User: The target is O-acetyl-ADP-ribose deacetylase from Flavobacteriales, and the binder is a nanobody. Both chains are numbered sequentially from their first residue, so these are not standard antibody numbers.
Target: MKIEVIQGDITKVEVDVIVNAANSSLLGGGGVDGAIHRAGGPKILEDCQKIRNRQGKCKTGEAVITTAGNLPAKKVIHTVGPVYNGGQRLEKEKELLANCYKNSLELAKENNFISIAFPNISTGIYKFPKELAAQIAIKTVKENAVLEKVIFVCFDDENYTVYKNYLEKE
Starting binder: EVQLVESGGGLVQAGGSLRLSCAASGSISSFFWMGWYRQAPGKQRVVVASIFNDGTIFYSNSVKGRFTISRDNAKNTVYLQMNSLKPEDTAVYYCWLVRAGQDPYWGQGTQVTVSS

Predicted complex (target, then binder):
């Protein structure tokens, strides 16, 4: 399994599956979520609404799959990262973040996909510490090596530097 | 914090028109995605129309050609012009705005009732 880190726009990455950092409503939001919906077009939100009709909200740590619309991917996997509440429930928050990666990889494998791109999950408005989030992301992906290629797509310099440093230590 | 106030709802006969307005307490030039959702009695809330900061506009198929979304940055207001109204358009209409790095802001809703 190959692990890559790039800095760029996840909506332009050519992979089988692009992962969206969604909120539990699945009705859209800011950051990468907004960028995915804008670039992918309305069919992504239409699929999200069908999922809500079937199951209700997407719980933290869970993952669901939709059309990719106009994105250069076969599907989008939406996963909901934990809100970091000052670390008061740190072990649970770490478990929930790990579940985002585990459940996304499981869905991708179940659909016979070979490549996946992850954004930075929970390190924006959800305030998960960037170094800890990167450790969990990289460890979880390595422990669940079920695809041929995993790309971590970092938007900002801080996340990119953190991921590069952790991957180089190995 | 941003507050949203919807107006323009009411009772109208089928075939009529209404214009919904959503006034924001702050500048809407900082929002990159805004729109209108509606919720009919006993149904889930669904998207009606949305507009991005780059001018990209999406409409649900049920309203395409009849409804027009627009924004006025000088007035910090988002509009929904609703023409050729049908009884199935009866719902509570919610304004919705997204700022970069923040969860969406929702209005309290305005009732639209279309009589046959």
């Amino acid at each position: 399994m190959k692990i890559e880190v790039i800095q760029g726009d996840i909506t332009k990455v050519e992979v089988d599956v692009i992962v969206n950092a969604a909120n539990s409503s699945l009705l859209g939001g800011g950051g990468v979520d907004g960028a995915i919906h804008r670039a992918g077009g309305p069919k992504i939100l239409e699929d999200c609404q069908k999922i809500r009709n079937r199951q209700g909200k997407c719980k933290t740590g869970e993952a669901v799959i939709t059309t990719a619309g106009n994105l250069p991917a076969k599907k989008v996997i939406h996963t909901v990262g934990p809100v970091y509440n000052g670390g008061q429930r740190l072990e649970k928050e770490k478990e929930l973040l790990a579940n985002c990666y585990k459940n996304s990889l499981e869905l991708a494998k179940e659909n016979n996909f070979i490549s996946i791109a992850f954004p930075n999950i929970s390190t924006g408005i959800y305030k998960f510490p960037k170094e800890l989030a990167a450790q969990i992301a990289i460890k979880t992906v390595k422990e669940n090596a079920v695809l041929e290629k995993v790309i971590f797509v970092c938007f900002d310099d801080e996340n990119y530097t953190v991921y590069k440093n952790y991957l180089e230590k190995e | 914090e941003v507050q949203l106030v919807e107006s323009g709802g009411g009772l109208v006969q089928a075939g009529g028109s209404l214009r919904l307005s959503c006034a924001a307490s702050g500048s809407i030039s900082s929002f990159f995605w805004m729109g209108w959702y509606r919720q009919a009695p006993g149904k889930q809330r669904v998207v009606v129309a949305s507009i991005f900061n780059d001018g990209t506009i999406f409409y649900s198929n049920s309203v395409k050609g009849r409804f027009t979304i627009s924004r006025d940055n000088a007035k910090n207001t988002v509009y929904l012009q609703m023409n050729s109204l049908k009884p199935e358009d009866t719902a509570v209409y919610y304004c919705w705005l997204v700022r970069a790095g923040q969860d969406p802001y929702w209005g309290q809703g305005t009732q639209v009732t279309v009589s046959s």
All structures and rankings here come from computation; every change in binding is a prediction, and none has been measured. The first substitution is F52->L, in CDR2 of the binder. F52 lies against target R38. What does leucine do there?

Model: It ranks worse than the starting design, which remains the running best. F52 rests on target R38, and with L52 the model no longer settles on a pose it can trust, so no replacement contact can be read. A likely reason is that leucine is greasy but lacks the flat aromatic face that phenylalanine offers the arginine side chain.

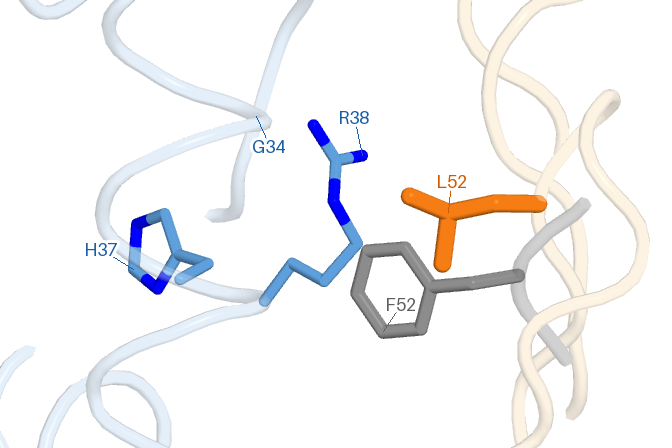
Close-up of F52->L, with the old side chain in gray, the new one in orange and target residues G34, H37 and R38 in blue. In every panel, a dashed line is a polar contact in that particular model; the text follows the consensus of the predictions, so the two can differ.

User: Now CDR3. P104 sits near target G28, with only a light touch. What if it becomes leucine, P104->L?

Model: The predicted result is a loss, and the starting design stays in place. P104 makes little contact of its own, yet the variant's placement becomes uncertain. Leucine is also nonpolar, so polarity is an unlikely culprit; the loss of proline's rigid ring may matter more, though the contacts can't confirm it.

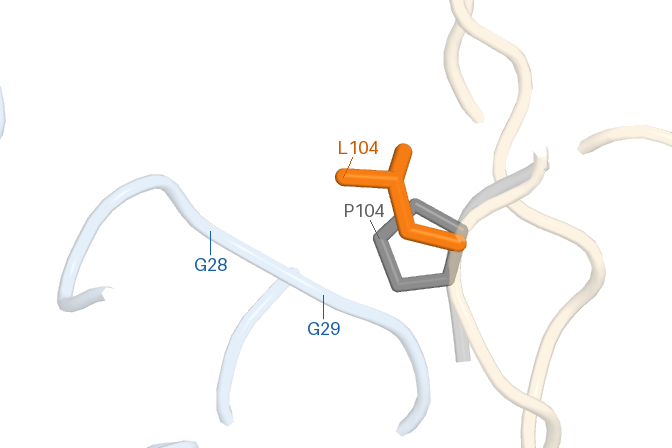
Close-up of P104->L beside target residues G28 and G29, with the variant laid onto the earlier design's pose.

User: Back to CDR2, where F58 packs against target G41 and P42. Does a larger aromatic, F58->W, cover them better?

Model: No, this variant is a poorer predicted binder, and F58 is kept. The phenylalanine contacts with G41 and P42 can't be carried over to W58, because the model gives no dependable pose. Tryptophan keeps the aromatic character but is bulkier, so size is the probable problem.

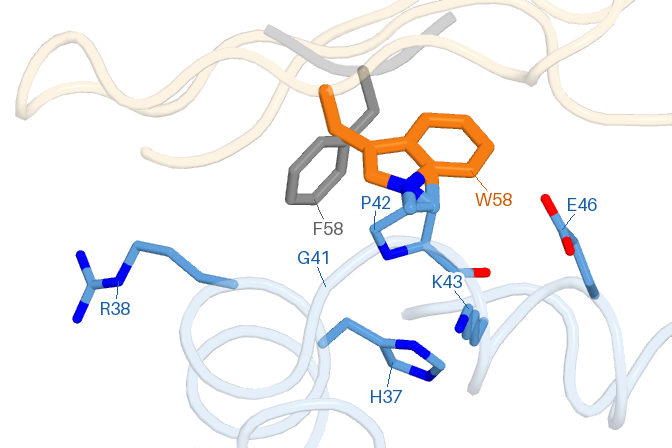
Close-up of F58->W, with target residues H37, R38, G41, P42, K43 and E46.

User: At position 52, tyrosine would keep the ring that leucine lacks. How does F52->Y fare against target R38?

Model: The modelled interaction gets weaker, so F52 stays in the running best. Once more the pose is too uncertain to show what the new side chain touches. Since tyrosine retains the ring, aromaticity alone isn't enough here; the added polar hydroxyl may be unwelcome, but that is only an inference.

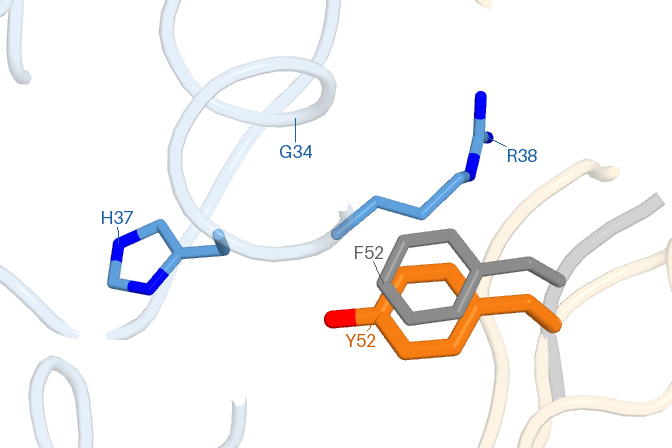
Close-up of F52->Y, with target residues G34, H37 and R38.

User: And a smaller, branched side chain at 58, F58->I, facing the same target G41 and P42?

Model: It ranks worse, and the starting design is still the one to beat. F58 packs on G41 and P42, whereas I58 comes without a reliable pose. Isoleucine is nonpolar but smaller and not aromatic, so it probably covers this patch less fully than phenylalanine.

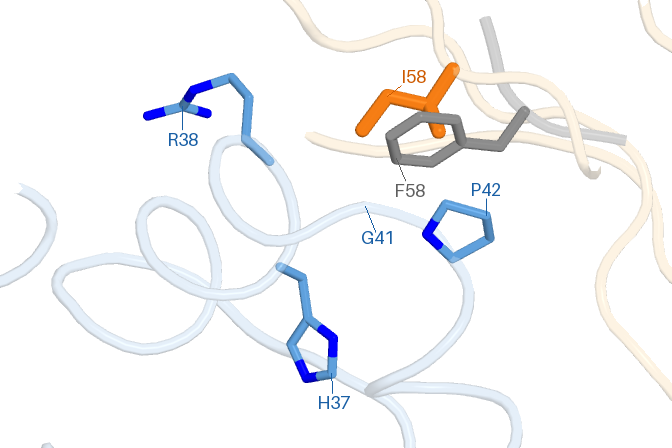
Close-up of F58->I, with target residues H37, R38, G41 and P42.

User: Q102 in CDR3 makes slight contact with target G30 and I125. Q102->G removes its side chain altogether. What happens?

Model: This is a large predicted gain, and G102 is carried forward in the new running best. The weak side-chain contacts give way to a hydrogen bond between the backbones of G102 and target G30. Elsewhere, binder W96 now packs on target G28, while F32 gives up its contact with G30. Glycine has no side chain to keep the two backbones apart, which plausibly allows the closer approach.

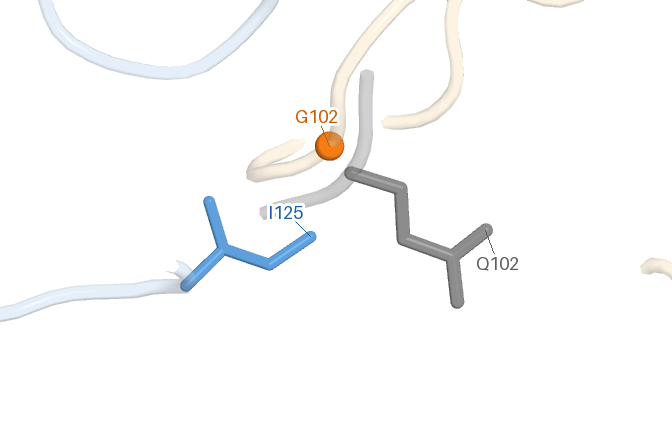
Close-up of Q102->G, with target residue I125.

User: With G102 in place, P104 lightly touches target N23, G28 and G29. Could a polar ring, P104->H, make more of that spot?

Model: It makes more local contact, but the variant ranks far worse and P104 is retained. H104 packs on target L27 and its side chain hydrogen-bonds to the backbone of G28. Meanwhile Y37 loses its hydrogen bond to the L27 backbone, W96 leaves G28, and F32 trades R38 for G30. There are other gains too: W33 reaches L45, and binder Q44 bonds to target N53. The tally of contacts doesn't explain so large a drop.

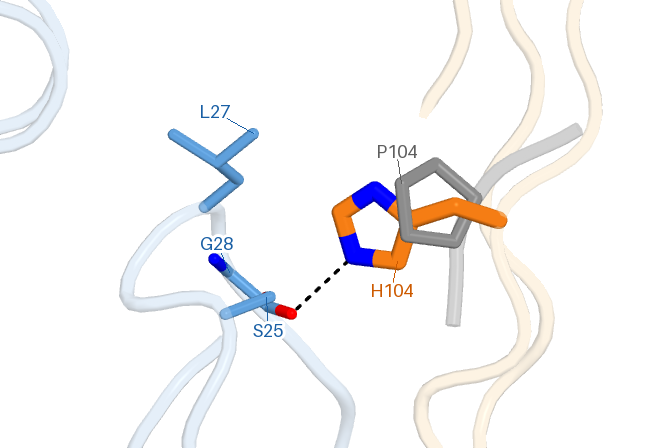
Close-up of P104->H, with target residues S25, L27 and G28 and the old binder laid onto the new pose.

User: Try histidine at position 52 as well: F52->H, against target R38.

Model: The predicted loss is large, and F52 remains. Its packing on R38 is replaced by a side chain whose position the model can't fix with confidence. Histidine is a smaller, more polar ring and can carry a positive charge, a poor match for a positively charged arginine.

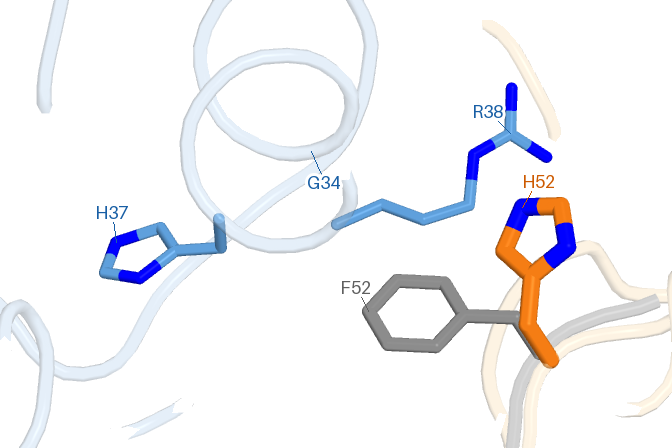
Close-up of F52->H near target residues G34, H37 and R38, with the variant laid onto the earlier design's pose.

User: D54, also in CDR2, already forms a salt bridge with target R38. D54->E keeps the charge and lengthens the side chain. Does that matter?

Model: Yes, the variant ranks better and becomes the running best, now carrying G102 and E54. The salt bridge with R38 is preserved, and E54 also packs along that arginine. The extra length of glutamate likely lets it do both.

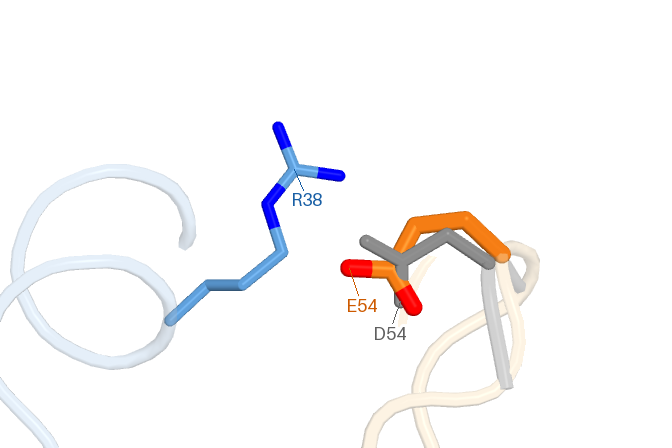
Close-up of D54->E, with target residue R38.

User: In this design F58 packs on target R38 as well as G41 and P42. Would a negative charge, F58->D, exploit that arginine?

Model: It is predicted to diminish binding sharply, so F58 stays. The three phenylalanine contacts have no trustworthy counterpart in the D58 model, and no salt bridge can be claimed. Aspartate is small and charged, so it probably can't replace the nonpolar cover over G41 and P42.

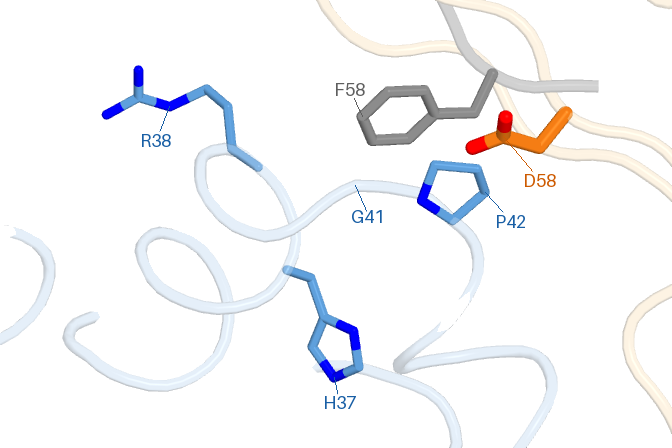
Close-up of F58->D, with target residues H37, R38, G41 and P42.

User: Then the gentlest change at that position, F58->Y, which adds just a hydroxyl?

Model: Even this ranks far worse, and the running best is unchanged. Y58 still packs on target G41 and P42, and its side chain gains a hydrogen bond to the backbone of R38, though the packing on R38 disappears. On contacts alone the two look nearly even, so the size of the loss is unexplained.

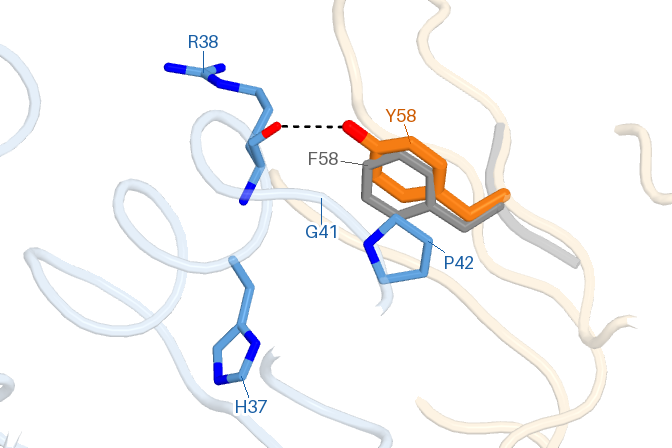
Close-up of F58->Y, with target residues H37, R38, G41 and P42.

User: Over to CDR1. F32 packs on target G34 and R38. What does a flexible, nonpolar side chain do in F32->M?

Model: The modelled interaction gets much weaker, and F32 is kept. M32 loses both contacts and only grazes target G31. Binder V47 picks up packing on target Q49, which evidently doesn't compensate. Methionine lacks the broad ring of phenylalanine, a plausible reason for the lost packing.

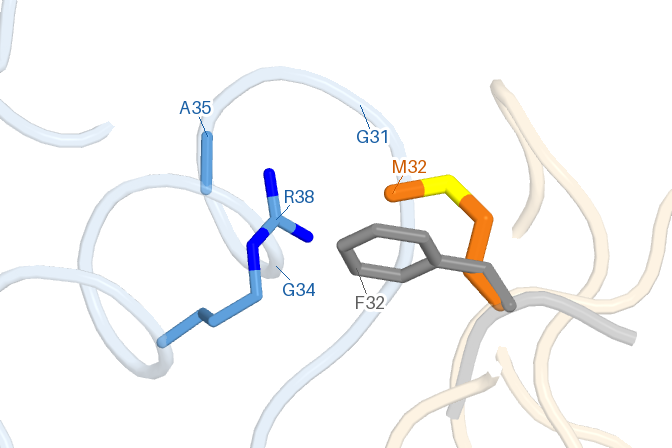
Close-up of F32->M, with target residues G31, G34, A35 and R38.

User: Its neighbour W33 packs on target G28, G34 and H37. How does W33->M compare?

Model: It is a far poorer predicted binder, so W33 remains. M33 packs on target P42 and L45 instead, and the whole nanobody is modelled in a different pose. Tryptophan's large aromatic surface probably helps hold the original arrangement, though with the pose changed, the loss can't be pinned on any single contact.

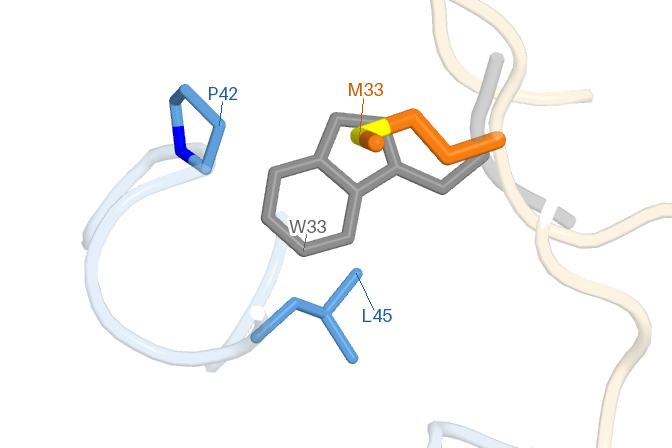
Close-up of W33->M, with target residues P42 and L45 and the old binder laid onto the new pose.

User: At position 32, consider a polar side chain: F32->Q, where F32 packs on target G34 and R38.

Model: It is predicted to boost binding, and Q32 joins G102 and E54 in the running best. Q32 keeps the packing on G34, adds G30, and its side chain hydrogen-bonds to the backbone of target G31. The contact with R38 is lost at this position, but T56 now packs there; F52 also reaches H37, and V98 reaches G30. Glutamine's polar end suits the exposed backbone of a glycine-rich loop, which may be why it succeeds where methionine doesn't.

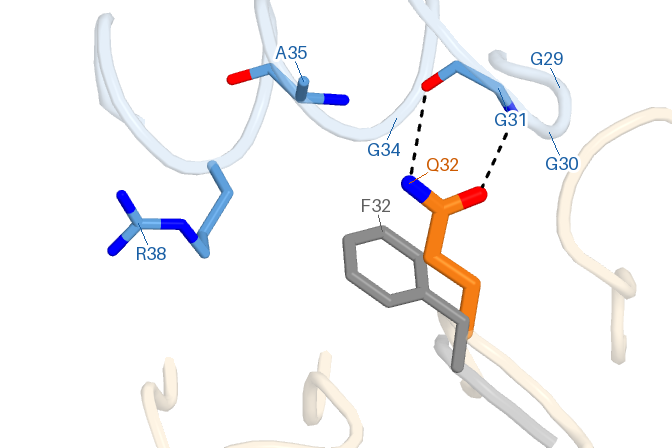
Close-up of F32->Q, with target residues G29, G30, G31, G34, A35 and R38.

User: T56 in CDR2 now packs on target R38. Does T56->V, similar in size but nonpolar, hold that contact?

Model: The variant ranks far worse, and T56 is kept. The packing on R38 can't be recovered from the V56 model, whose pose is unreliable. Valine lacks threonine's hydroxyl, so lost polarity beside a charged arginine is a possible cause.

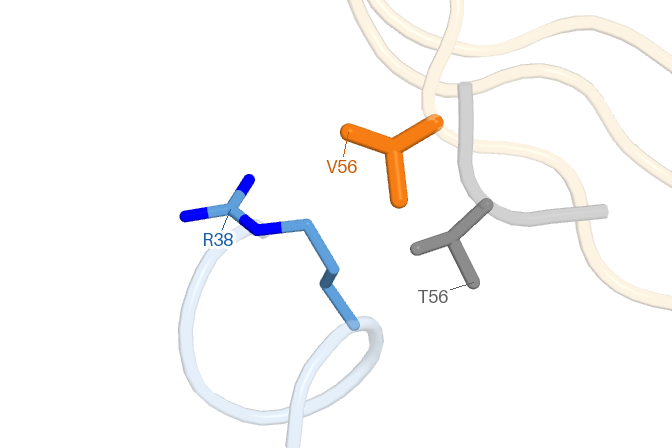
Close-up of T56->V, with target residue R38.

User: Which design stands at the end, and how does it compare with the start?

Model: The overall best combines Q102->G, D54->E and F32->Q, and it ranks far better than the starting design, with a confidently predicted interface.
Final binder: EVQLVESGGGLVQAGGSLRLSCAASGSISSFQWMGWYRQAPGKQRVVVASIFNEGTIFYSNSVKGRFTISRDNAKNTVYLQMNSLKPEDTAVYYCWLVRAGGDPYWGQGTQVTVSS

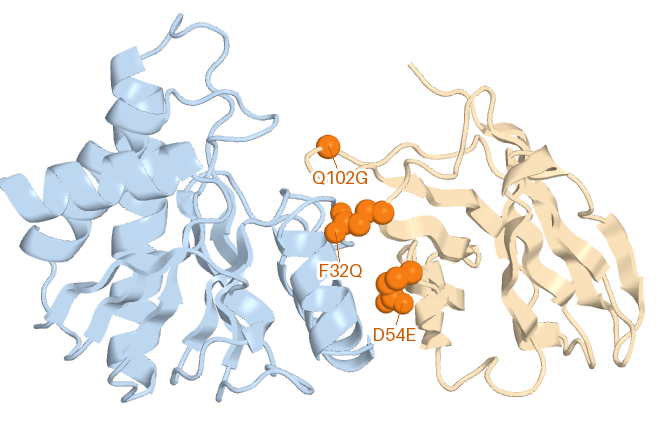
The whole final complex, with the target in pale blue, the binder in pale orange and the side chains that differ from the start as orange spheres.

User: So what does this target want from a binder?

Model: The predictions favor three things.

First, they favor meeting the target's glycine-rich loop, G28 to G31, closely and through its backbone. Glycine at 102 and glutamine at 32 both do this, while methionine at 32 fares badly. W33 should stay a large aromatic as far as tested, though only methionine was tried. P104 is best left alone: leucine and histidine both lose, even when histidine adds contacts.

Second, they favor surrounding target R38 with the right partners. Position 54 wants a negative charge, with glutamate ahead of aspartate. Position 52 wants phenylalanine; leucine, tyrosine and histidine all rank worse. T56 outranks valine.

Third, they favor phenylalanine at 58, over R38, G41 and P42. Larger, smaller, charged and hydroxylated replacements all lose, so neither bulk nor an added hydrogen bond is a safe upgrade there.

Y37, V47, W96, V98 and D103 also touch the target in the final model, but no substitution tests them, so their importance remains open. What to avoid is judging a variant by its new contacts alone: Y58 and H104 each gain a hydrogen bond and still rank far worse.